# Editing an antibody against a DUF1428 protein

The target, a DUF1428 domain-containing protein from Bacillales: MYLEIYLYPVLEENKEQFLKINREAERIYKEYGAIESKTFTAASIQPEYGCSGMVSAVELHESEILMLEINRYHNKDHHSQVLEKVDNDEQIEKLYNQMTKVIDVSRTVRGEFK

The starting antibody Fv, numbered sequentially along each chain: VH: EVQLVESGGGLIQPGGSLRLSCAASGFTLSNFHMSWVRQAPGKGLEWVSVIKMVGSTKYADSVKGRFTISRDNSKNTLYLQMSSLRAEDTAVYYCARQFFFWFDYWGQGTMVTVSS VL: DIQMTQSPFTLSASVGDRVTITCRASQSTDTTVNWYQQKPGKAPKLLIYAAKRLYSGVPSRFSGSESGTDFTLTISSLQPEDFATYYCQQQYNGRSTFGQGTKVEIK

This is the structural model for those sequences.
């Protein structure tokens, strides 16, 4: 089990465009062998249950919502094999170029877990 | 602090070969796409080549077959092997770090002069 | 490859002027354009990424915009340190292309 997550600050007005781009990217990731690639809208990110909230880990601006992407692989080697194919895919490049217009990619937060 | 330092430029005759180096510090070179961009005297910027994070490479048509981009991750260093050099290859060669589709850090460049 | 046509090639201006530089992509935009400043004898510096986003440390007098295949860099009130050459750039199929450059000169 190898998990990769992304946290995207997305203007509410851009939510549908973001999801359209990300769903197309998810299909391509799965075509190249990712076990799972799914995107979720944040439901609760404020401090709660005696924990700090995700709002402390991500810079959110006014009218932005937080989106979570979860990608799953068998292991790190599998993750690397899929990324090699994805990084060379022309359709993925077009989708990521579109994404840079929809969100500020410099404020995306990511991590990998095993 | 991110730094990129190019070296290996100089004067070479047409048909000659030269190897440029770019020493990177303040980041892990293999976590970024890395490019060479050149500028002939008095002219604009021209992209030359990229090595992607995953190690695959692309070249401008003007240098394809003559130049080879590579890296040594253990030395955190990018290279450009140039061969069959022509007068048109005379330029300052910059090493540039790529984040998504833009070059966020540049070295100061090294001058290559191809002249008889 | 996408051609990047930059205009004007040379622009004469005074301190305090509003300056506009245009870059046109040869194809309809599924891509975005980035802007760089270069002073004589120096490496380029990133100013604007993704058409309109200001790079860290760049003064707010710089702004970028996009309309169809036209991309614009604007300096709202030109300062002495802004006399430089400006380049647009984009990437398509893993290959980068730069505009020809616009030299902003003191009038």
């Amino acid at each position: 089990m190898y998990l990769e997550i992304y946290l995207y600050p997305v203007l509410e007005e851009n939510k549908e465009q973001f999801l359209k781009i990300n769903r197309e990217a998810e299909r391509i990731y799965k075509e190249y062998g990712a076990i799972e690639s799914k995107t979720f809208t944040a439901a609760s990110i404020q401090p709660e249950y005696g924990c700090s909230g995700m709002v402390s880990a991500v810079e959110l601006h006014e009218s932005e919502i937080l989106m979570l992407e979860i990608n799953r692989y068998h292991n790190k080697d599998h993750h690397s094999q899929v990324l090699e194919k994805v990084d060379n895919d022309e359709q993925i490049e077009k989708l990521y170029n579109q994404m840079t217009k929809v969100i500020d990619v410099s404020r995306t937060v990511r991590g990998e877990f095993k | 602090e991110v730094q990129l330092v190019e070296s290996g430029g100089g004067l070479i005759q047409p048909g000659g070969s030269l190897r440029l180096s770019c020493a990177a510090s303040g980041f892990t070179l293999s976590n970024f796409h890395m490019s060479w961009v050149r500028q002939a005297p008095g002219k604009g910027l021209e992209w030359v080549s990229v090595i992607k994070m995953v190690g695959s490479t692309k070249y401008a048509d003007s240098v394809k077959g003559r130049f080879t981009i590579s890296r040594d991750n253990s030395k955190n260093t990018l290279y450009l092997q140039m061969s069959s050099l022509r007068a048109e290859d005379t330029a300052v060669y910059y090493c540039a770090r790529q984040f998504f589709f833009w070059f966020d850090y540049w070295g100061q460049g090294t001058m290559v002069t191809v002249s008889s | 490859d996408i051609q990047m046509t930059q205009s004007p090639f040379t622009l004469s201006a005074s301190v305090g002027d509003r300056v506009t530089i245009t870059c046109r992509a040869s194809q309809s935009t599924d891509t975005t354009v980035n802007w760089y400043q270069q002073k004589p004898g120096k490496a380029p510096k990133l100013l604007i990424y993704a058409a309109k986003r200001l790079y860290s440390g760049v003064p707010s007098r710089f702004s970028g915009s996009e309309s169809g295949t036209d991309f614009t860099l604007t300096i709202s009130s030109l300062q002495p340190e802004d006399f430089a050459t400006y380049y647009c750039q984009q990437q398509y199929n893993g290959r980068s292309t730069f505009g020809q450059g616009t030299k902003v000169e003191i009038k």

All structures and binding effects here are computed predictions, not measurements.

## Round 1

The edits were heavy W102→H + light T29→R + R53→L + N93→H. Heavy W102 (CDR-H3) lay against target T100 and V105. Light T29 (CDR-L1) and N93 (CDR-L3) made backbone hydrogen bonds to target K101 and E93, respectively. Light R53 (CDR-L2) bonded to the backbone of target T100 and I103 and touched D104.

The design ranked far lower. It had no reliable pose, and no single edit could be blamed.

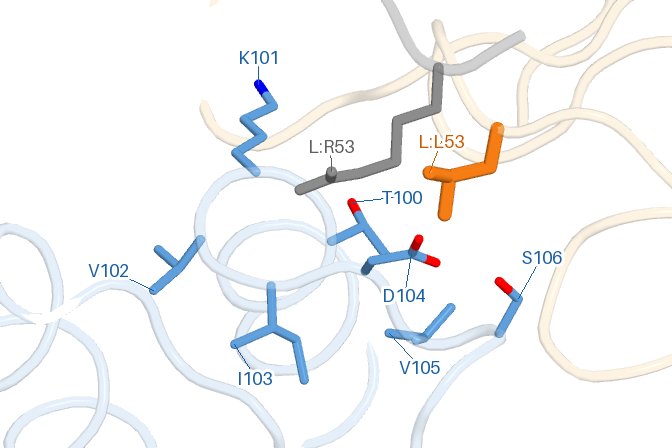
Light R53→L near target T100, I103 and D104, with the old side chain gray, the new one orange and target residues blue. Each close-up shows one of several predicted models, with close polar atoms joined by dashes; the discussion ignores those that don't recur across predictions.

## Round 2

This round combined heavy V54→Y + light T31→L + R53→N + G94→R. Heavy V54 (CDR-H2) touched target E84 and D87, light T31 met target N97 and K101, and light G94 bonded through its backbone to target E93.

The ranking held about level, and the baseline stayed. The tyrosine reached target S80, L83 and E84, and the leucine preserved the old contacts. Light R94 gained a hydrogen bond to target N88 while heavy K52 lost one, and light N53 only grazed target D104. Gains and losses may have cancelled.

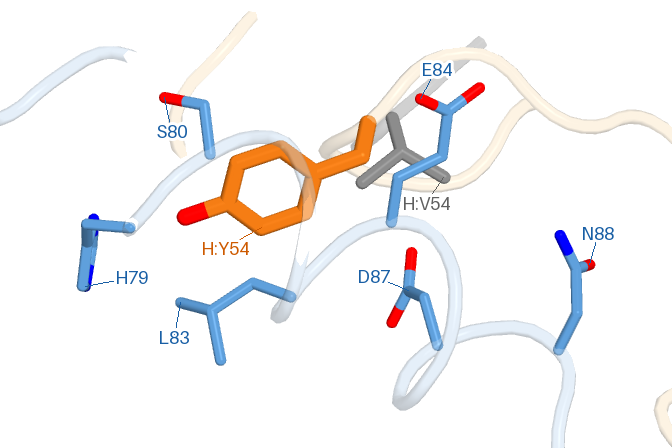
Heavy V54→Y near target S80, L83 and E84.

## Round 3

Next came heavy F100→S + F101→I + light D30→Y + N93→F. In CDR-H3, F100 touched target V105, and F101 covered target E93, Y96, N97 and T100. Light D30 formed a salt bridge with target K94, and light N93 rested against target E90.

The modelled interaction became much weaker, with no dependable pose. Losing two aromatic rings and a charge pair together may have been too costly.

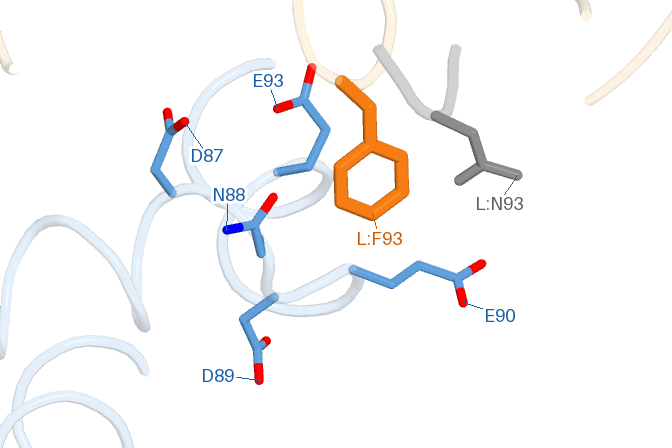
Light N93→F near target E90 and E93.

## Round 4

The edits were heavy F101→D + light Y49→N + Y92→L + N93→S. Besides heavy F101 and light N93, they replaced a framework tyrosine, light Y49, that hydrogen-bonded to target D104 and S106, and light Y92, which brushed target E93.

This was a far poorer predicted binder, lacking a convincing placement. An aspartate replacing a ring beside acidic target E93 was one plausible cause.

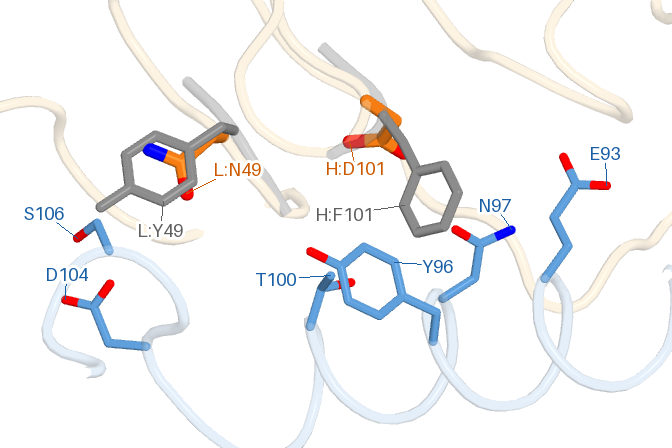
Heavy F101→D and light Y49→N near target E93, Y96, D104 and S106.

## Round 5

Light R53→E reversed the charge of the residue that bonded to target T100 and I103 beside D104.

The design ranked lower. The glutamate lost those bonds and sat close to target D104, where like charges probably repelled. Light T32 also lost its backbone bond to target N97.

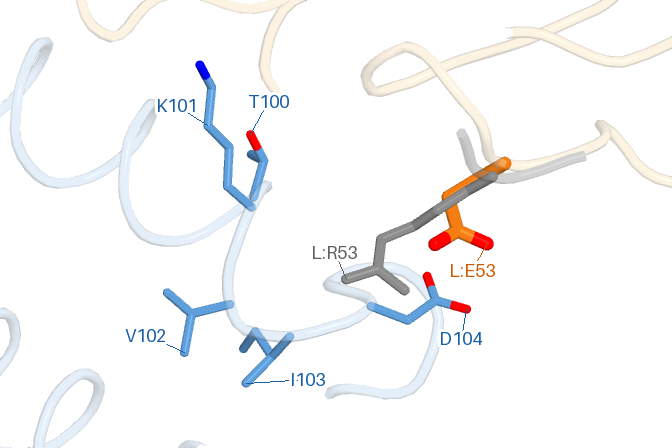
Light R53→E beside target D104.

## Round 6

Heavy V54→R + light T32→R + R53→Y altered the contacts with target E84 and D87, with N97 and K101, and with T100, I103 and D104, respectively.

The modelled interaction weakened sharply, and the pose was uncertain. An arginine at light 32 might have repelled target K101, but that edit was not tested alone.

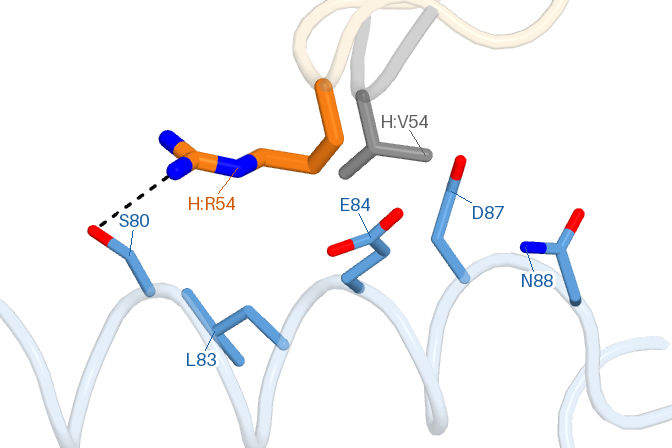
Heavy V54→R near target E84 and D87.

## Round 7

In heavy M53→N + light Y49→L + R53→I, the old methionine only skimmed target D87, while both light residues hydrogen-bonded around the target's I103–S106 loop.

The design ranked far below the baseline and found no trustworthy pose. Neither aliphatic side chain could supply those bonds, which may have loosened the loop contact.

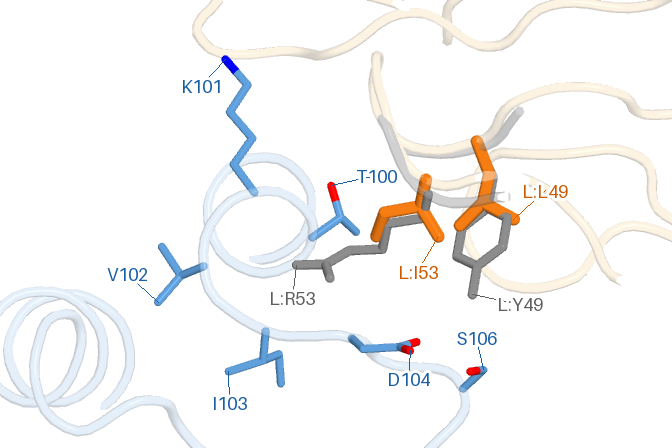
Light R53→I and Y49→L near target I103, D104 and S106.

## Round 8

Light D30→V + R53→D + G94→Y replaced the salt-bridge partner of target K94, the arginine beside target D104 and the glycine bonded to target E93.

A much poorer predicted binder resulted, without a settled pose. The aspartate may have repeated the repulsion suspected in round 5, compounded by removal of the salt bridge.

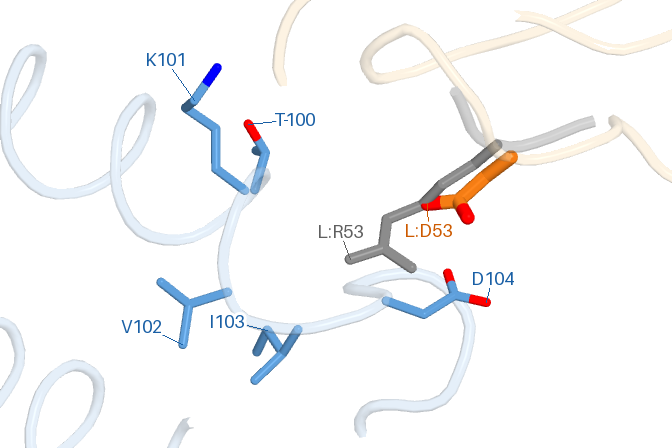
Light R53→D beside target D104.

## Round 9

The edits were heavy V54→A + light K52→R + R53→F. The valine touched target E84 and D87, light K52 (CDR-L2) had no lasting contact, and light R53 bonded to target T100 and I103.

The design ranked higher and became the baseline. Heavy A54 kept both contacts and added a backbone bond to target D87. Light R52 bonded to the backbone of target K101, light F53 lay against target I103 and D104, and light D30 gained a bond to target Q98. Hydrogen bonds from heavy K52 and light Q91 were lost. The new arginine may have taken over backbone binding from its neighbour, though no edit was isolated.

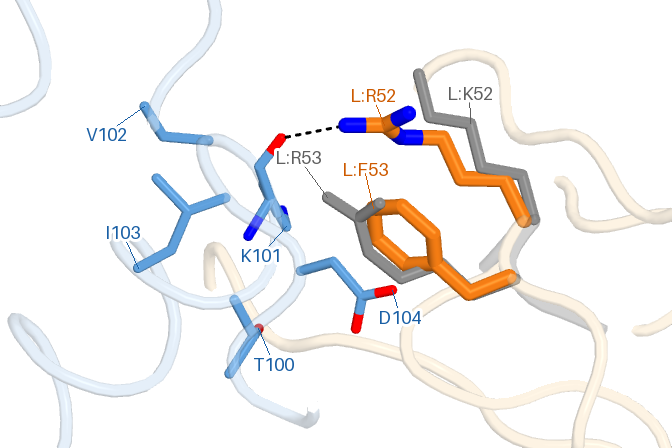
Light R53→F and K52→R near target K101, I103 and D104.

## Round 10

This round tried heavy H33→Y + A54→H + W102→D + light A50→Y. Heavy H33 (CDR-H1) grazed target D87, heavy A54 met target E84 and D87, heavy W102 covered target T100 and V105, and light A50 touched target T100.

The modelled interaction was far weaker. Heavy Y33 still made little contact, although heavy H54 bonded to target D87 and light Y50 to target Y96. Heavy D102 held nothing steadily, and heavy F99, F100 and F101 each lost a contact. Disrupted CDR-H3 packing probably outweighed the new bonds.

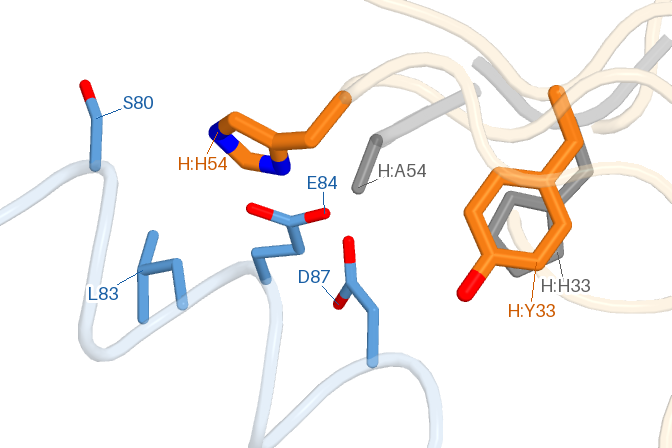
Heavy A54→H and H33→Y near target L83, E84 and D87.

## Round 11

Light T31→Y replaced a threonine that touched target N97 and bonded through its backbone to target K101.

The design was a better predicted binder and was carried forward. The tyrosine spread across target E93, K94 and N97. Its broad ring apparently covered enough of the helix to offset the lost bond and lost packing at heavy W102 and light F53.

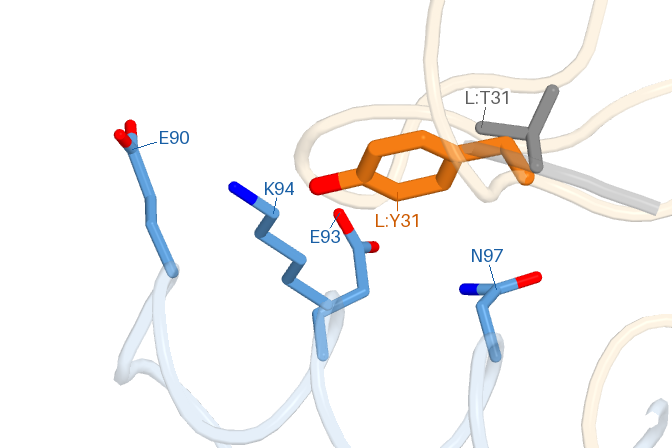
Light T31→Y near target E93, K94 and N97.

## Round 12

The edits were heavy A54→H + F101→H + light R52→Y. The old residues met target E84 and D87; E93, Y96 and N97; and T100 and K101, respectively.

The ranking fell steeply, and the pose became unreliable. A more polar ring at heavy 101 or loss of the arginine's hydrogen bonds could have contributed.

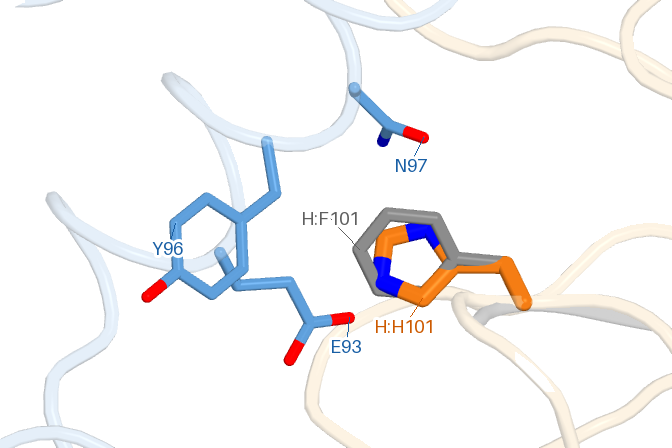
Heavy F101→H near target E93, Y96 and N97.

## Round 13

Next came heavy H33→W + K52→M + F100→L + light G94→A. In this baseline, heavy H33 and K52 both hydrogen-bonded to target D87, the lysine also to N88. Heavy F100 touched target Y96, T100 and V105, and light G94 bonded to target E93.

The modelled interaction grew stronger, making this the baseline. Heavy W33 and M52 packed against target D87, heavy L100 retained target Y96 and V105, and light A94 kept its backbone bond. Heavy M53 reached target L83 and light Q91 regained its bond to target E93, while heavy A54 lost its backbone bond. Packing may have served better than exposed hydrogen bonds, which compete with water, but individual contributions remained unknown.

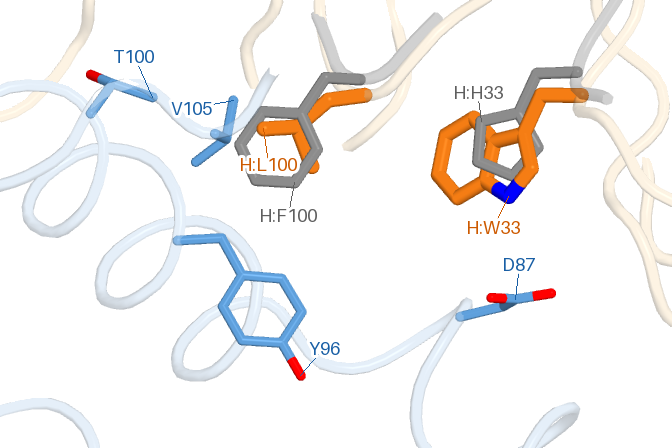
Heavy F100→L and H33→W near target D87, Y96 and V105.

## Round 14

Heavy A54→T + S56→T + F99→L + light R52→I changed the partners of target E84, N88, S106 and the T100–K101 backbone, respectively.

The design ranked far lower. Heavy T54 added target L83, but heavy T56 lost the hydrogen bond, and neither heavy L99 nor light I52 kept a stable contact. These combined losses probably explained the drop.

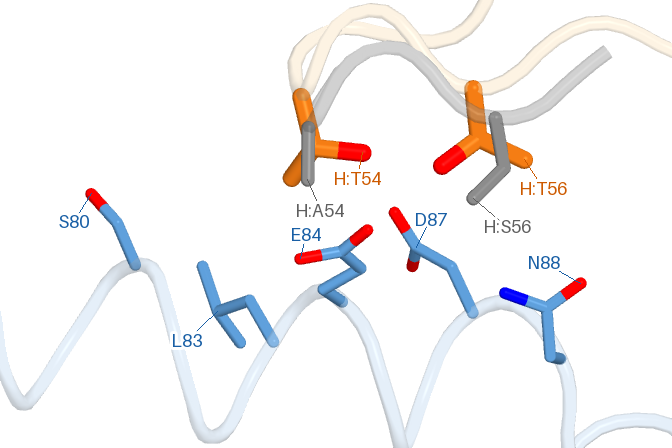
Heavy A54→T and S56→T near target L83, E84 and N88.

## Round 15

Light Y49→V replaced the framework tyrosine that both packed against and hydrogen-bonded to target D104 and S106.

It was a poorer predicted binder. The valine, presumably too short and lacking a hydroxyl, made no persistent contact. Heavy L100 also lost its contact with target Y96.

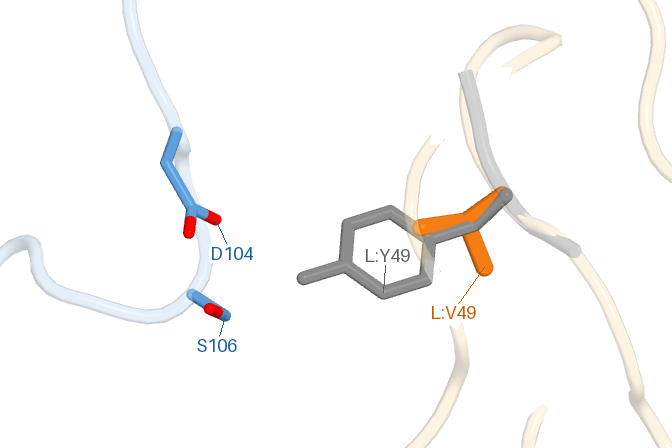
Light Y49→V near target D104 and S106.

## What the predictions favor

The best design came from round 13, retained the edits of rounds 9 and 11, and ranked far above the start: VH: EVQLVESGGGLIQPGGSLRLSCAASGFTLSNFWMSWVRQAPGKGLEWVSVIMMAGSTKYADSVKGRFTISRDNSKNTLYLQMSSLRAEDTAVYYCARQFLFWFDYWGQGTMVTVSS VL: DIQMTQSPFTLSASVGDRVTITCRASQSTDYTVNWYQQKPGKAPKLLIYAARFLYSGVPSRFSGSESGTDFTLTISSLQPEDFATYYCQQQYNARSTFGQGTKVEIK

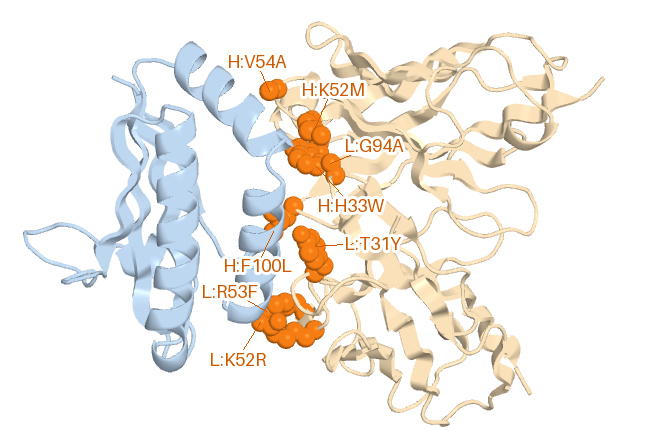
The final complex, with the target pale blue, the binder pale orange and side chains that differ from the start as orange spheres.

Single edits gave the clearest guidance. The predictions favor tyrosine at light 31 across target E93, K94 and N97, and tyrosine at light 49 against target D104 and S106. They disfavor an acid at light 53, beside target D104, where phenylalanine was accommodated.

Evidence from combined edits was less direct. It favors a hydrophobic CDR-H3 (heavy F99, L100, F101 and W102) over target Y96, T100, V105 and S106; every design that replaced heavy F101 or W102 ranked far lower. Around target E84 and D87, it favors packing by heavy W33, M52 and a small A54. The polar contacts to preserve are light R52 with the target's T100–K101 backbone, heavy S56 with target N88, and the salt bridges from light D30 and E66 to target K94 and K101.